A minibinder against a TusA family sulfurtransferase

The surface covered by this binder was made up of the target's N-terminal loop, one face of a helix and parts of nearby strands, with hydrophobic side chains in the middle and acidic ones around them. The target was a sulfurtransferase TusA family protein from Thermosulfurimonas, possibly just one domain of it, and the binder was a 70-residue miniprotein.

Target sequence: MKFVEKMQADVTVDLVYRMCPMHLLEPEEFLKELEVGQILEILTDYDGALEDIPAWCARKGQEFLGLKEDEGFFRFYIKKVRDTEKHPELKK

Starting design: GPASRAFSRRERARDFRYVKRNYRRVVRRTGSRTLVAMLRDAIEFLEENPGSPLYDSALRVALRLVRRVQ

Here is the predicted structure of the unmutated complex.
């Protein structure tokens, strides 16, 4: 794991102050809007994200770049390094 | 500034000692390889980078990881 200064990201998802069950969130939905090589920033005040986001990156083969604790919330940075959800020909 | 103050020197030493003292408890109790790896990396960062502008951020993360495993 890395501690980084605030990075510029291609997409930012702001979950601070949401009544969101972060333990049910997976970043995959947010990565659909990115191309390989782009950076996702997730903002959250949920402490469980400290474990859940890096674990998800490891499980799905995405690159966890690091995080910054920023006065009560976290900024997580994920580089999309592979397509994790492909839609093979599902049309029938 | 007043509300988002960096740790004092004494607070850094005290809180980092608390983190290190609790490392083995965290390893034994969490079952999460990711949490252990993150805590280990935070401890290594704190030991190797005492003057980093990211020191207090890393220490706060380490404290939260330890406290998740009561």
């Amino acid at each position: 794991m890395k501690f980084v200064e605030k990075m510029q990201a291609d997409v930012t998802v702001d979950l601070v102050y949401r009544m969101c069950p972060m333990h049910l969130l997976e970043p995959e939905e947010f990565l659909k809007e990115l191309e390989v090589g782009q950076i996702l920033e997730i903002l959250t005040d949920y402490d469980g994200a400290l474990e859940d986001i890096p674990a998800w990156c490891a499980r799905k083969g995405q690159e966890f770049l690091g995080l910054k604790e920023d006065e009560g919330f976290f900024r997580f940075y994920i580089k999309k390094v592979r397509d994790t959800e492909k839609h093979p020909e599902l049309k029938k | 500034g007043p509300a988002s103050r960096a740790f004092s020197r004494r607070e850094r030493a005290r809180d980092f000692r608390y983190v290190k003292r609790n490392y083995r408890r965290v390893v034994r109790r969490t079952g999460s390889r990711t949490l252990v790896a993150m805590l280990r990396d935070a401890i290594e960062f704190l030991e190797e980078n005492p003057g980093s502008p990211l020191y207090d951020s890393a220490l706060r993360v380490a404290l939260r990881l330890v406290r998740r495993v009561q």

At the start, the binder's second and third helices lay over the target's Phe3, in the loop, and Leu50, in the helix. Polar side chains reached out to the target's Asp47, Glu51 and Glu69. A script made replacements in the best design so far, the running best, and each new design was compared with it. All structures and outcomes here were computed, and no affinity was measured.

The first design carried A58E, in the binder's third helix. In silico, this lowered affinity for the target sharply. Ala58 had rested against the target's Phe3, and with glutamate there the binder could not be placed with confidence. A longer, charged side chain was probably a poor neighbor for an aromatic ring, particularly where it would be shielded from water.

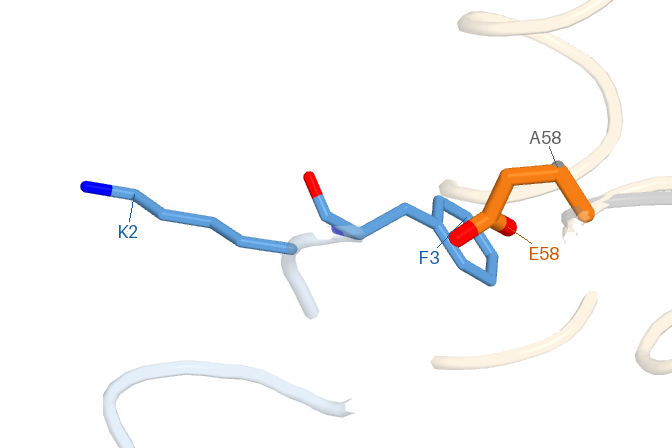
A58E laid onto the earlier design's pose near the target's Lys2 and Phe3, with the old side chain gray, the new one orange and target residues blue. Dashes in these pictures mark polar contacts in a single prediction; the text follows the consensus of the predictions, so the two can differ.

The interaction made by the S32K variant was predicted to lose a great deal of strength against the running best. The binder's Ser32, in the loop before the second helix, had formed a hydrogen bond with the target's Glu51. Lysine might seem a natural partner for glutamate, but no reliable complex emerged. Perhaps the site needed a short hydrogen-bonding group held close to the backbone.

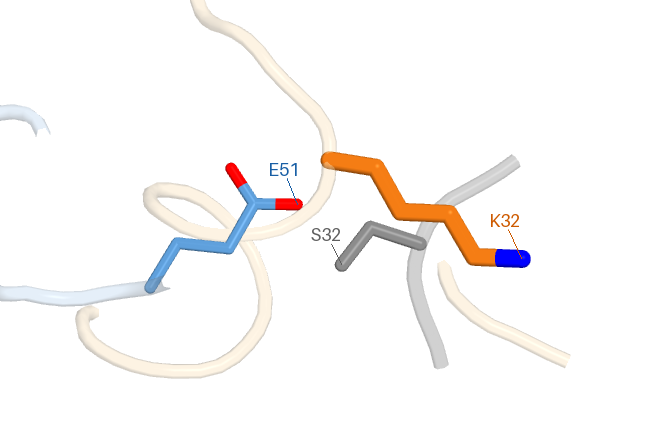
S32K laid onto the earlier design's pose, beside the target's Glu51.

What A58L, V61I, R64F and R68N did together, basically, was reduce predicted binding severely. All sat in the binder's third helix. Ala58 had touched the target's Phe3, Val61 its Phe3 and Leu50, and Arg64 and Arg68 had made salt bridges to its Asp47 and Glu51, respectively. The variant had no dependable pose, and no single replacement could be blamed.

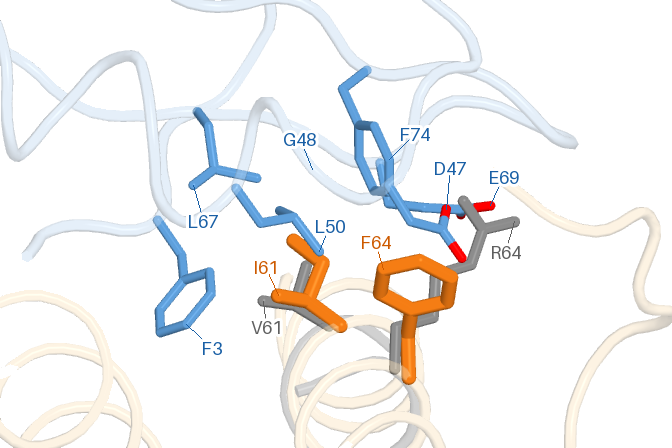
V61I and R64F laid onto the earlier design's pose, with the target's Phe3, Asp47, Gly48, Leu50, Leu67, Glu69 and Phe74.

In silico, A58L alone cut affinity drastically. The binder's alanine had fitted against the target's Phe3, whereas leucine left the docking uncertain. Since both a charged and a hydrophobic replacement had fared badly here, the likely problem was size, with room for little more than a methyl group.

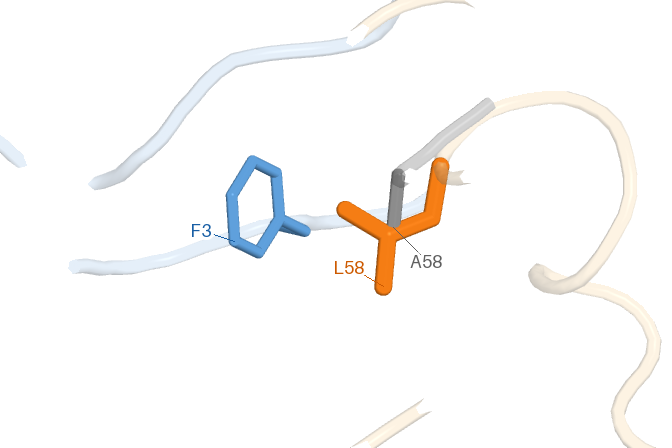
A58L next to the target's Phe3.

The modelled interaction of the L54I variant kept roughly the strength of the running best. Near the start of the binder's third helix, Leu54 had lain against the target's Val4 and Glu5, and isoleucine reached Phe3 as well. Elsewhere, the binder's Thr34 traded the target's Pro54 and Ala55 for Glu51, and its Val61 lost touch with Leu50. Gains and losses may have cancelled, and the starting design remained the running best.

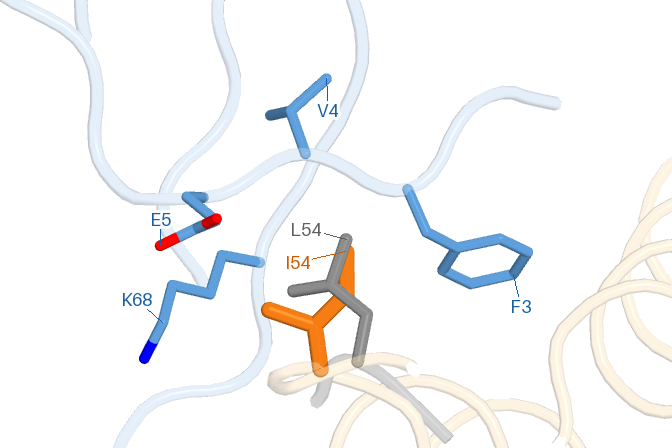
L54I with the target's Phe3, Val4, Glu5 and Lys68.

What T34I did was boost predicted binding. Thr34, in the binder's second helix, had leaned on the target's Pro54 and Ala55, while isoleucine leaned on Glu51 and Ala55. Exchanging a hydroxyl for more hydrocarbon plausibly suited this face of the target helix. The gain came even though the binder's Arg64 left the target's Leu50 and its Arg68 lost the salt bridge to Glu51. T34I was carried forward.

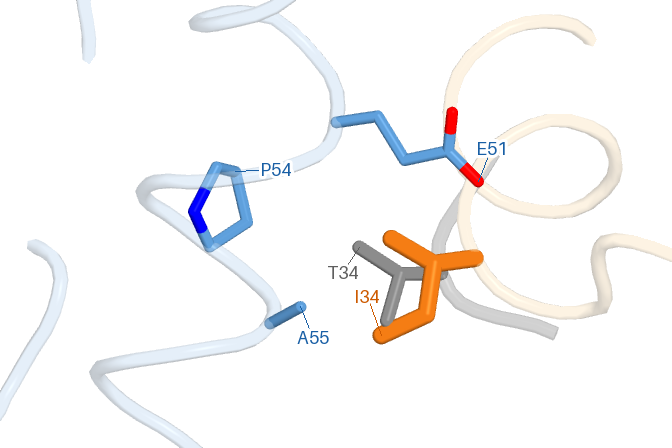
T34I against the target's Glu51, Pro54 and Ala55.

In silico, L54F lowered affinity by a wide margin. In the running best, the binder's Leu54 had touched the target's Phe3, Val4 and Glu5. Phenylalanine gave no trustworthy arrangement of the two proteins, which suggested that a rigid ring was too bulky to lie along the target's N-terminal loop.

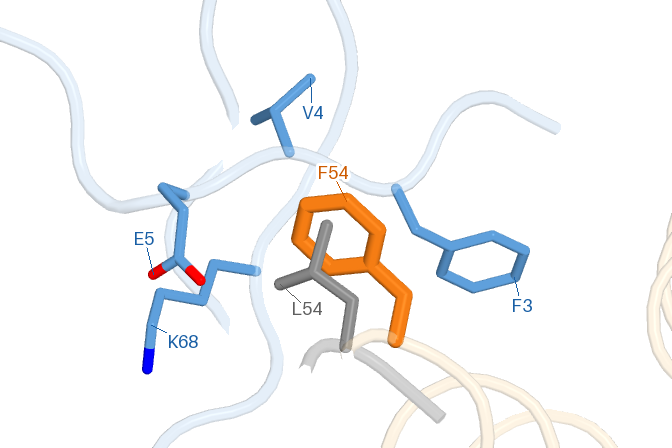
L54F beside the target's Phe3, Val4, Glu5 and Lys68.

The interaction made by the R68G variant lost strength against the running best in the prediction. Near the end of the binder's third helix, Arg68 had still been resting on the target's Asp47, and glycine made no lasting contact. Removing the side chain presumably left that patch uncovered, and glycine may also have loosened the helix.

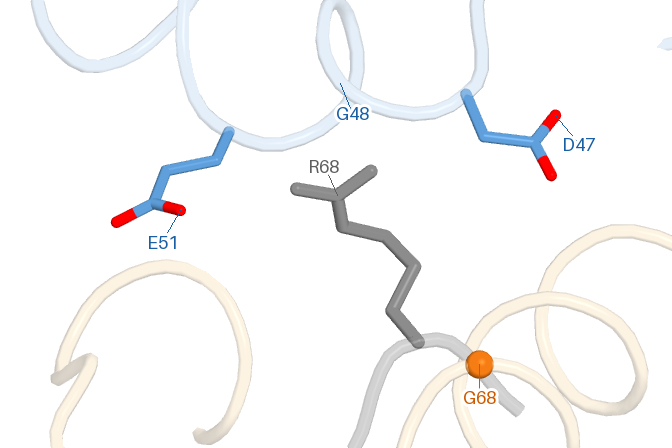
R68G near the target's Asp47, Gly48 and Glu51.

What S32A did, according to the calculation, was reduce binding heavily. Alanine lacks the hydroxyl through which the binder's Ser32 had bonded to the target's Glu51, and the complex no longer had a well-defined pose. With both a long and a small replacement faring poorly, that hydrogen bond looked important, though serine may also have helped shape the binder's loop.

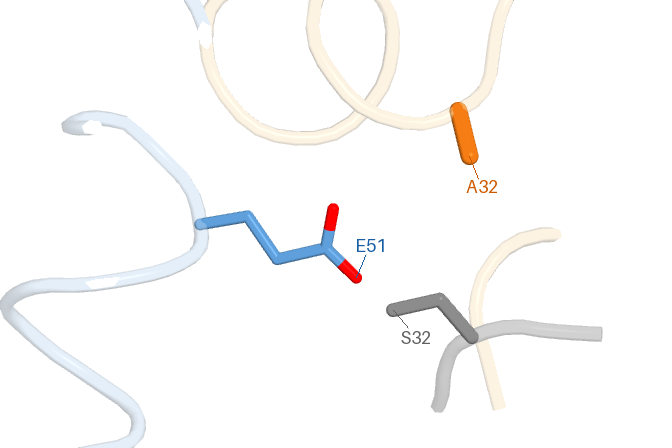
S32A laid onto the earlier design's pose, near the target's Glu51.

In silico, V61I raised affinity for the target. Val61, midway along the binder's third helix, had sat on the target's Phe3 and Leu50. Isoleucine kept Phe3, gave up Leu50 and extended to Leu67, Glu69 and Phe74, so the extra carbon seemed to fill space beside the target's strands. The binder's Leu35 picked up Leu50, its Ile34 shifted from Glu51 to Pro54, and its Leu54 let go of Phe3. V61I joined the running best, having earlier been masked in a design that also carried A58L.

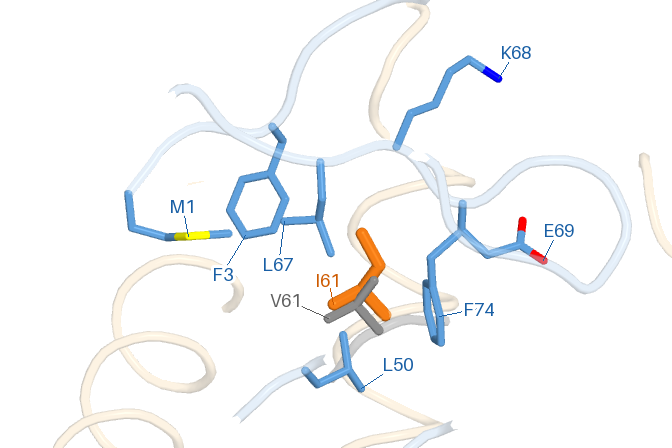
V61I among the target's Met1, Phe3, Leu50, Leu67, Lys68, Glu69 and Phe74.

The interaction made by a variant with D15L, M38L, P53S and Y55F gained predicted strength over the running best. In the binder's second helix, Met38 had covered the target's Met1 and Leu50, and leucine added Phe3. The binder's Pro53, in a loop, had only grazed the target's Glu5, whereas serine formed a hydrogen bond with it. Binder positions 15 and 55 made no consistent contact before or after. Better packing and the new bond were both plausible contributors, but neither was tested alone. All four replacements were kept.

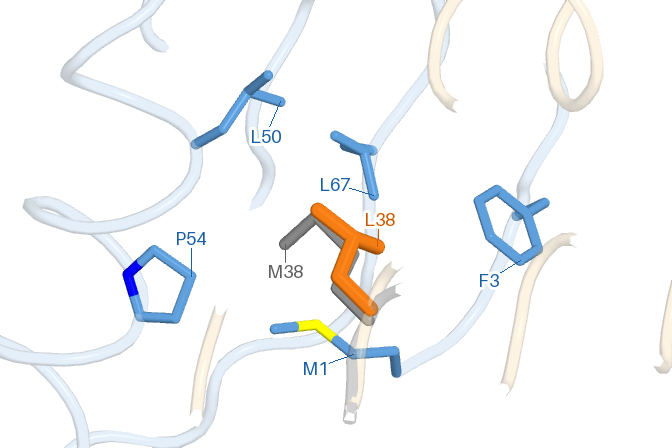
M38L with the target's Met1, Phe3, Leu50, Pro54 and Leu67.

What L35F, L38M, F45Y and S57P did as a group was reduce computed binding steeply. In the binder's second helix, Leu35 had touched the target's Leu50 and Glu51, Leu38 its Met1, Phe3 and Leu50, and Phe45 its Phe3. Ser57, in the third helix, had bonded to the backbone of the target's Glu69. No convincing pose was found. Proline cannot donate a hydrogen bond and tends to distort helices, but it was only one suspect.

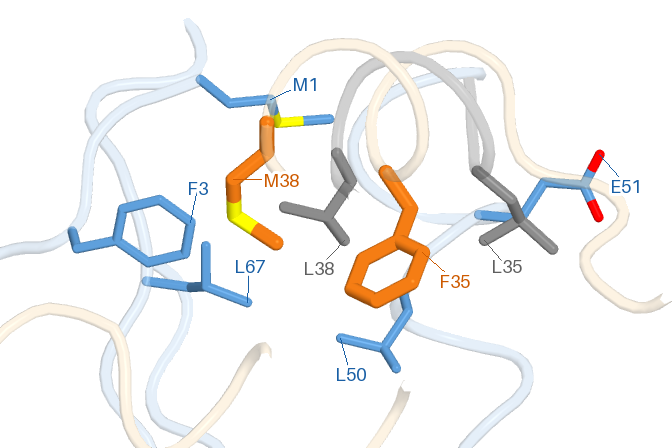
L38M and L35F laid onto the earlier design's pose, with the target's Met1, Phe3, Leu50, Glu51 and Leu67.

In silico, R68F increased affinity for the target. The binder's Arg68 had touched only the target's Asp47, while phenylalanine lay across both Asp47 and Gly48. Glycine leaves the backbone exposed, offering a flat spot for a ring. Considering the earlier R68G result, this position appeared to reward surface coverage more than positive charge. R68F was carried forward.

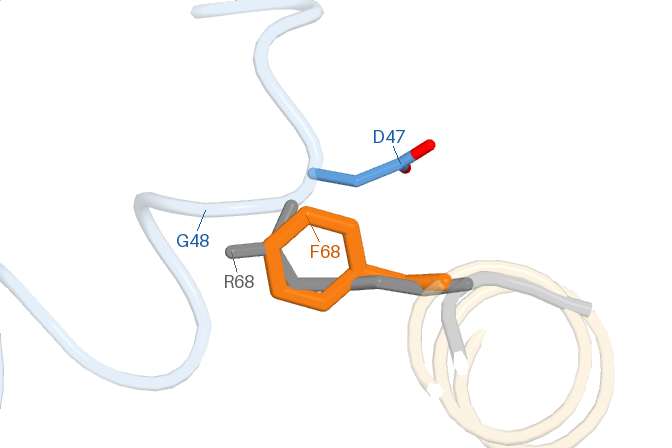
R68F over the target's Asp47 and Gly48.

Next, L54F was tried on the updated running best, and the predicted interaction lost much of its strength. This time a pose was available. The binder's Leu54 had contacted the target's Val4 and Glu5, but phenylalanine kept only Glu5, and the neighboring binder residue Ser53 lost its hydrogen bond to that glutamate. The ring may have pushed this end of the helix away from the target.

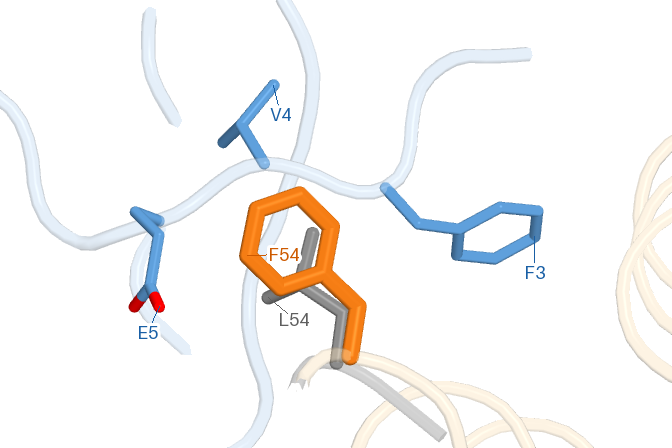
L54F alongside the target's Phe3, Val4 and Glu5.

What L65I did, basically, was leave predicted binding as it was. Leu65, in the binder's third helix, had packed against the target's Leu50, which isoleucine only brushed. The binder's Asp41 gained contact with the target's Phe3, while its Arg64 stopped packing against Asp47. The position seemed to tolerate a looser fit, and the replacement was not kept.

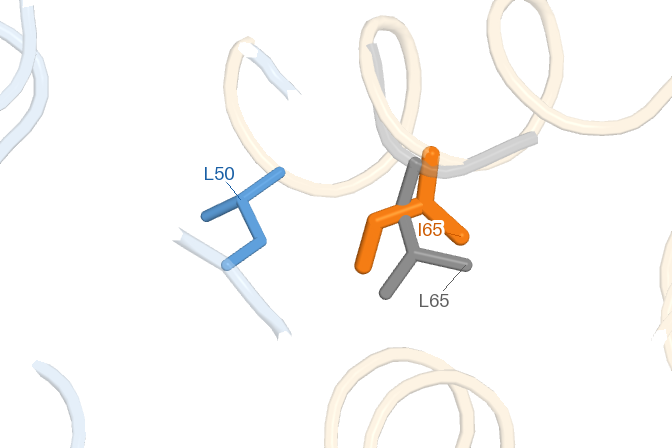
L65I near the target's Leu50.

In silico, the combination of R5K, L35F, F45M and F68V lowered affinity greatly. Binder position 5 stayed clear of the target, and Phe35 touched the target's Leu50 and Glu51 just as leucine had. Losing the rings at binder positions 45 and 68 gave up the target's Met1 and Gly48, respectively, though Phe3 and Asp47 stayed in contact. The binder's Ile61 also lost the target's Lys68, while its Asp41 gained Phe3. Thinner coverage or crowding by Phe35 could have contributed, but the effects could not be separated.

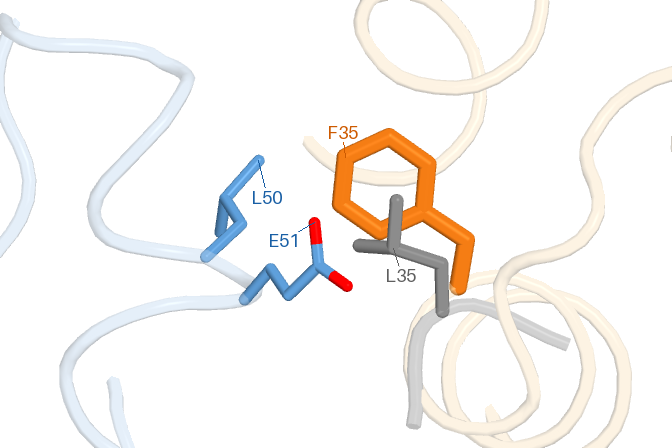
L35F against the target's Leu50 and Glu51.

The interaction made by the F68Y variant was predicted to keep about the strength of the running best. At this position in the binder, tyrosine covered the target's Asp47 and Gly48 just as phenylalanine had. The ring was apparently what mattered, with the hydroxyl adding little. Phenylalanine stayed.

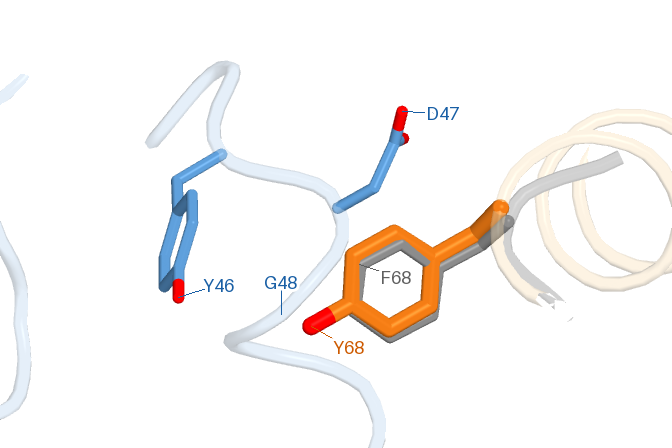
F68Y with the target's Tyr46, Asp47 and Gly48.

What L54N did was leave modelled binding essentially unchanged. The binder's Leu54 had rested on the target's Val4 and Glu5. Asparagine kept Glu5, lost Val4 and formed a hydrogen bond with the backbone of Phe3, which the binder's Asp41 now also touched. The new bond may have offset the lost packing, so this position seemed to care more about size than polarity. Leucine was retained.

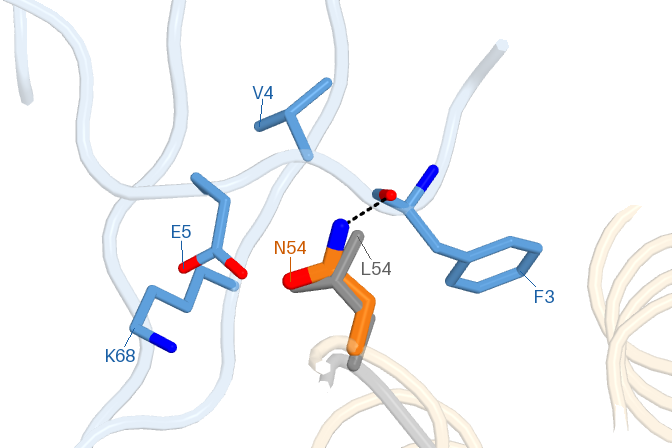
L54N beside the target's Phe3, Val4, Glu5 and Lys68.

The best design overall therefore carried D15L, T34I, M38L, P53S, Y55F, V61I and R68F. It was predicted to bind far better than the starting design, with a confidently modelled interface.

Final design: GPASRAFSRRERARLFRYVKRNYRRVVRRTGSRILVALLRDAIEFLEENPGSSLFDSALRIALRLVRFVQ

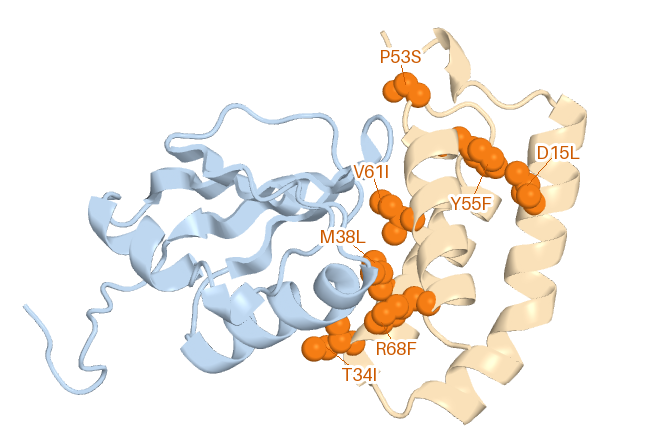
The whole final complex, with the target pale blue, the binder pale orange and the side chains that differ from the start shown as orange spheres.

The predictions favored a closely fitted hydrophobic cover for the target's Phe3 and Leu50, supplied by the binder's Leu35, Leu38, Ala42, Phe45, Ala58, Ile61 and Leu65. Within it, binder position 58 needed to stay small, while position 61 did better with isoleucine reaching toward the target's strands. At the edges, they favored isoleucine at binder position 34 against the target helix, and an aromatic ring at 68 over the target's Asp47 and Gly48. Binder position 54 accepted a medium-sized side chain, whether leucine, isoleucine or asparagine.

Among the polar contacts, the binder's Ser32, bonded to the target's Glu51, had the clearest support. The best design also paired its Ser53 with the target's Glu5, Ser57 with the backbone of Glu69, and Arg64 with Asp47 and the backbone of Asp45 and Gly72, though none of these binder residues was changed on its own. The choices to avoid, by these predictions, were glutamate or leucine at binder position 58, phenylalanine at 54, glycine at 68, and giving up the serine at 32, even for a positive charge facing the target's glutamate.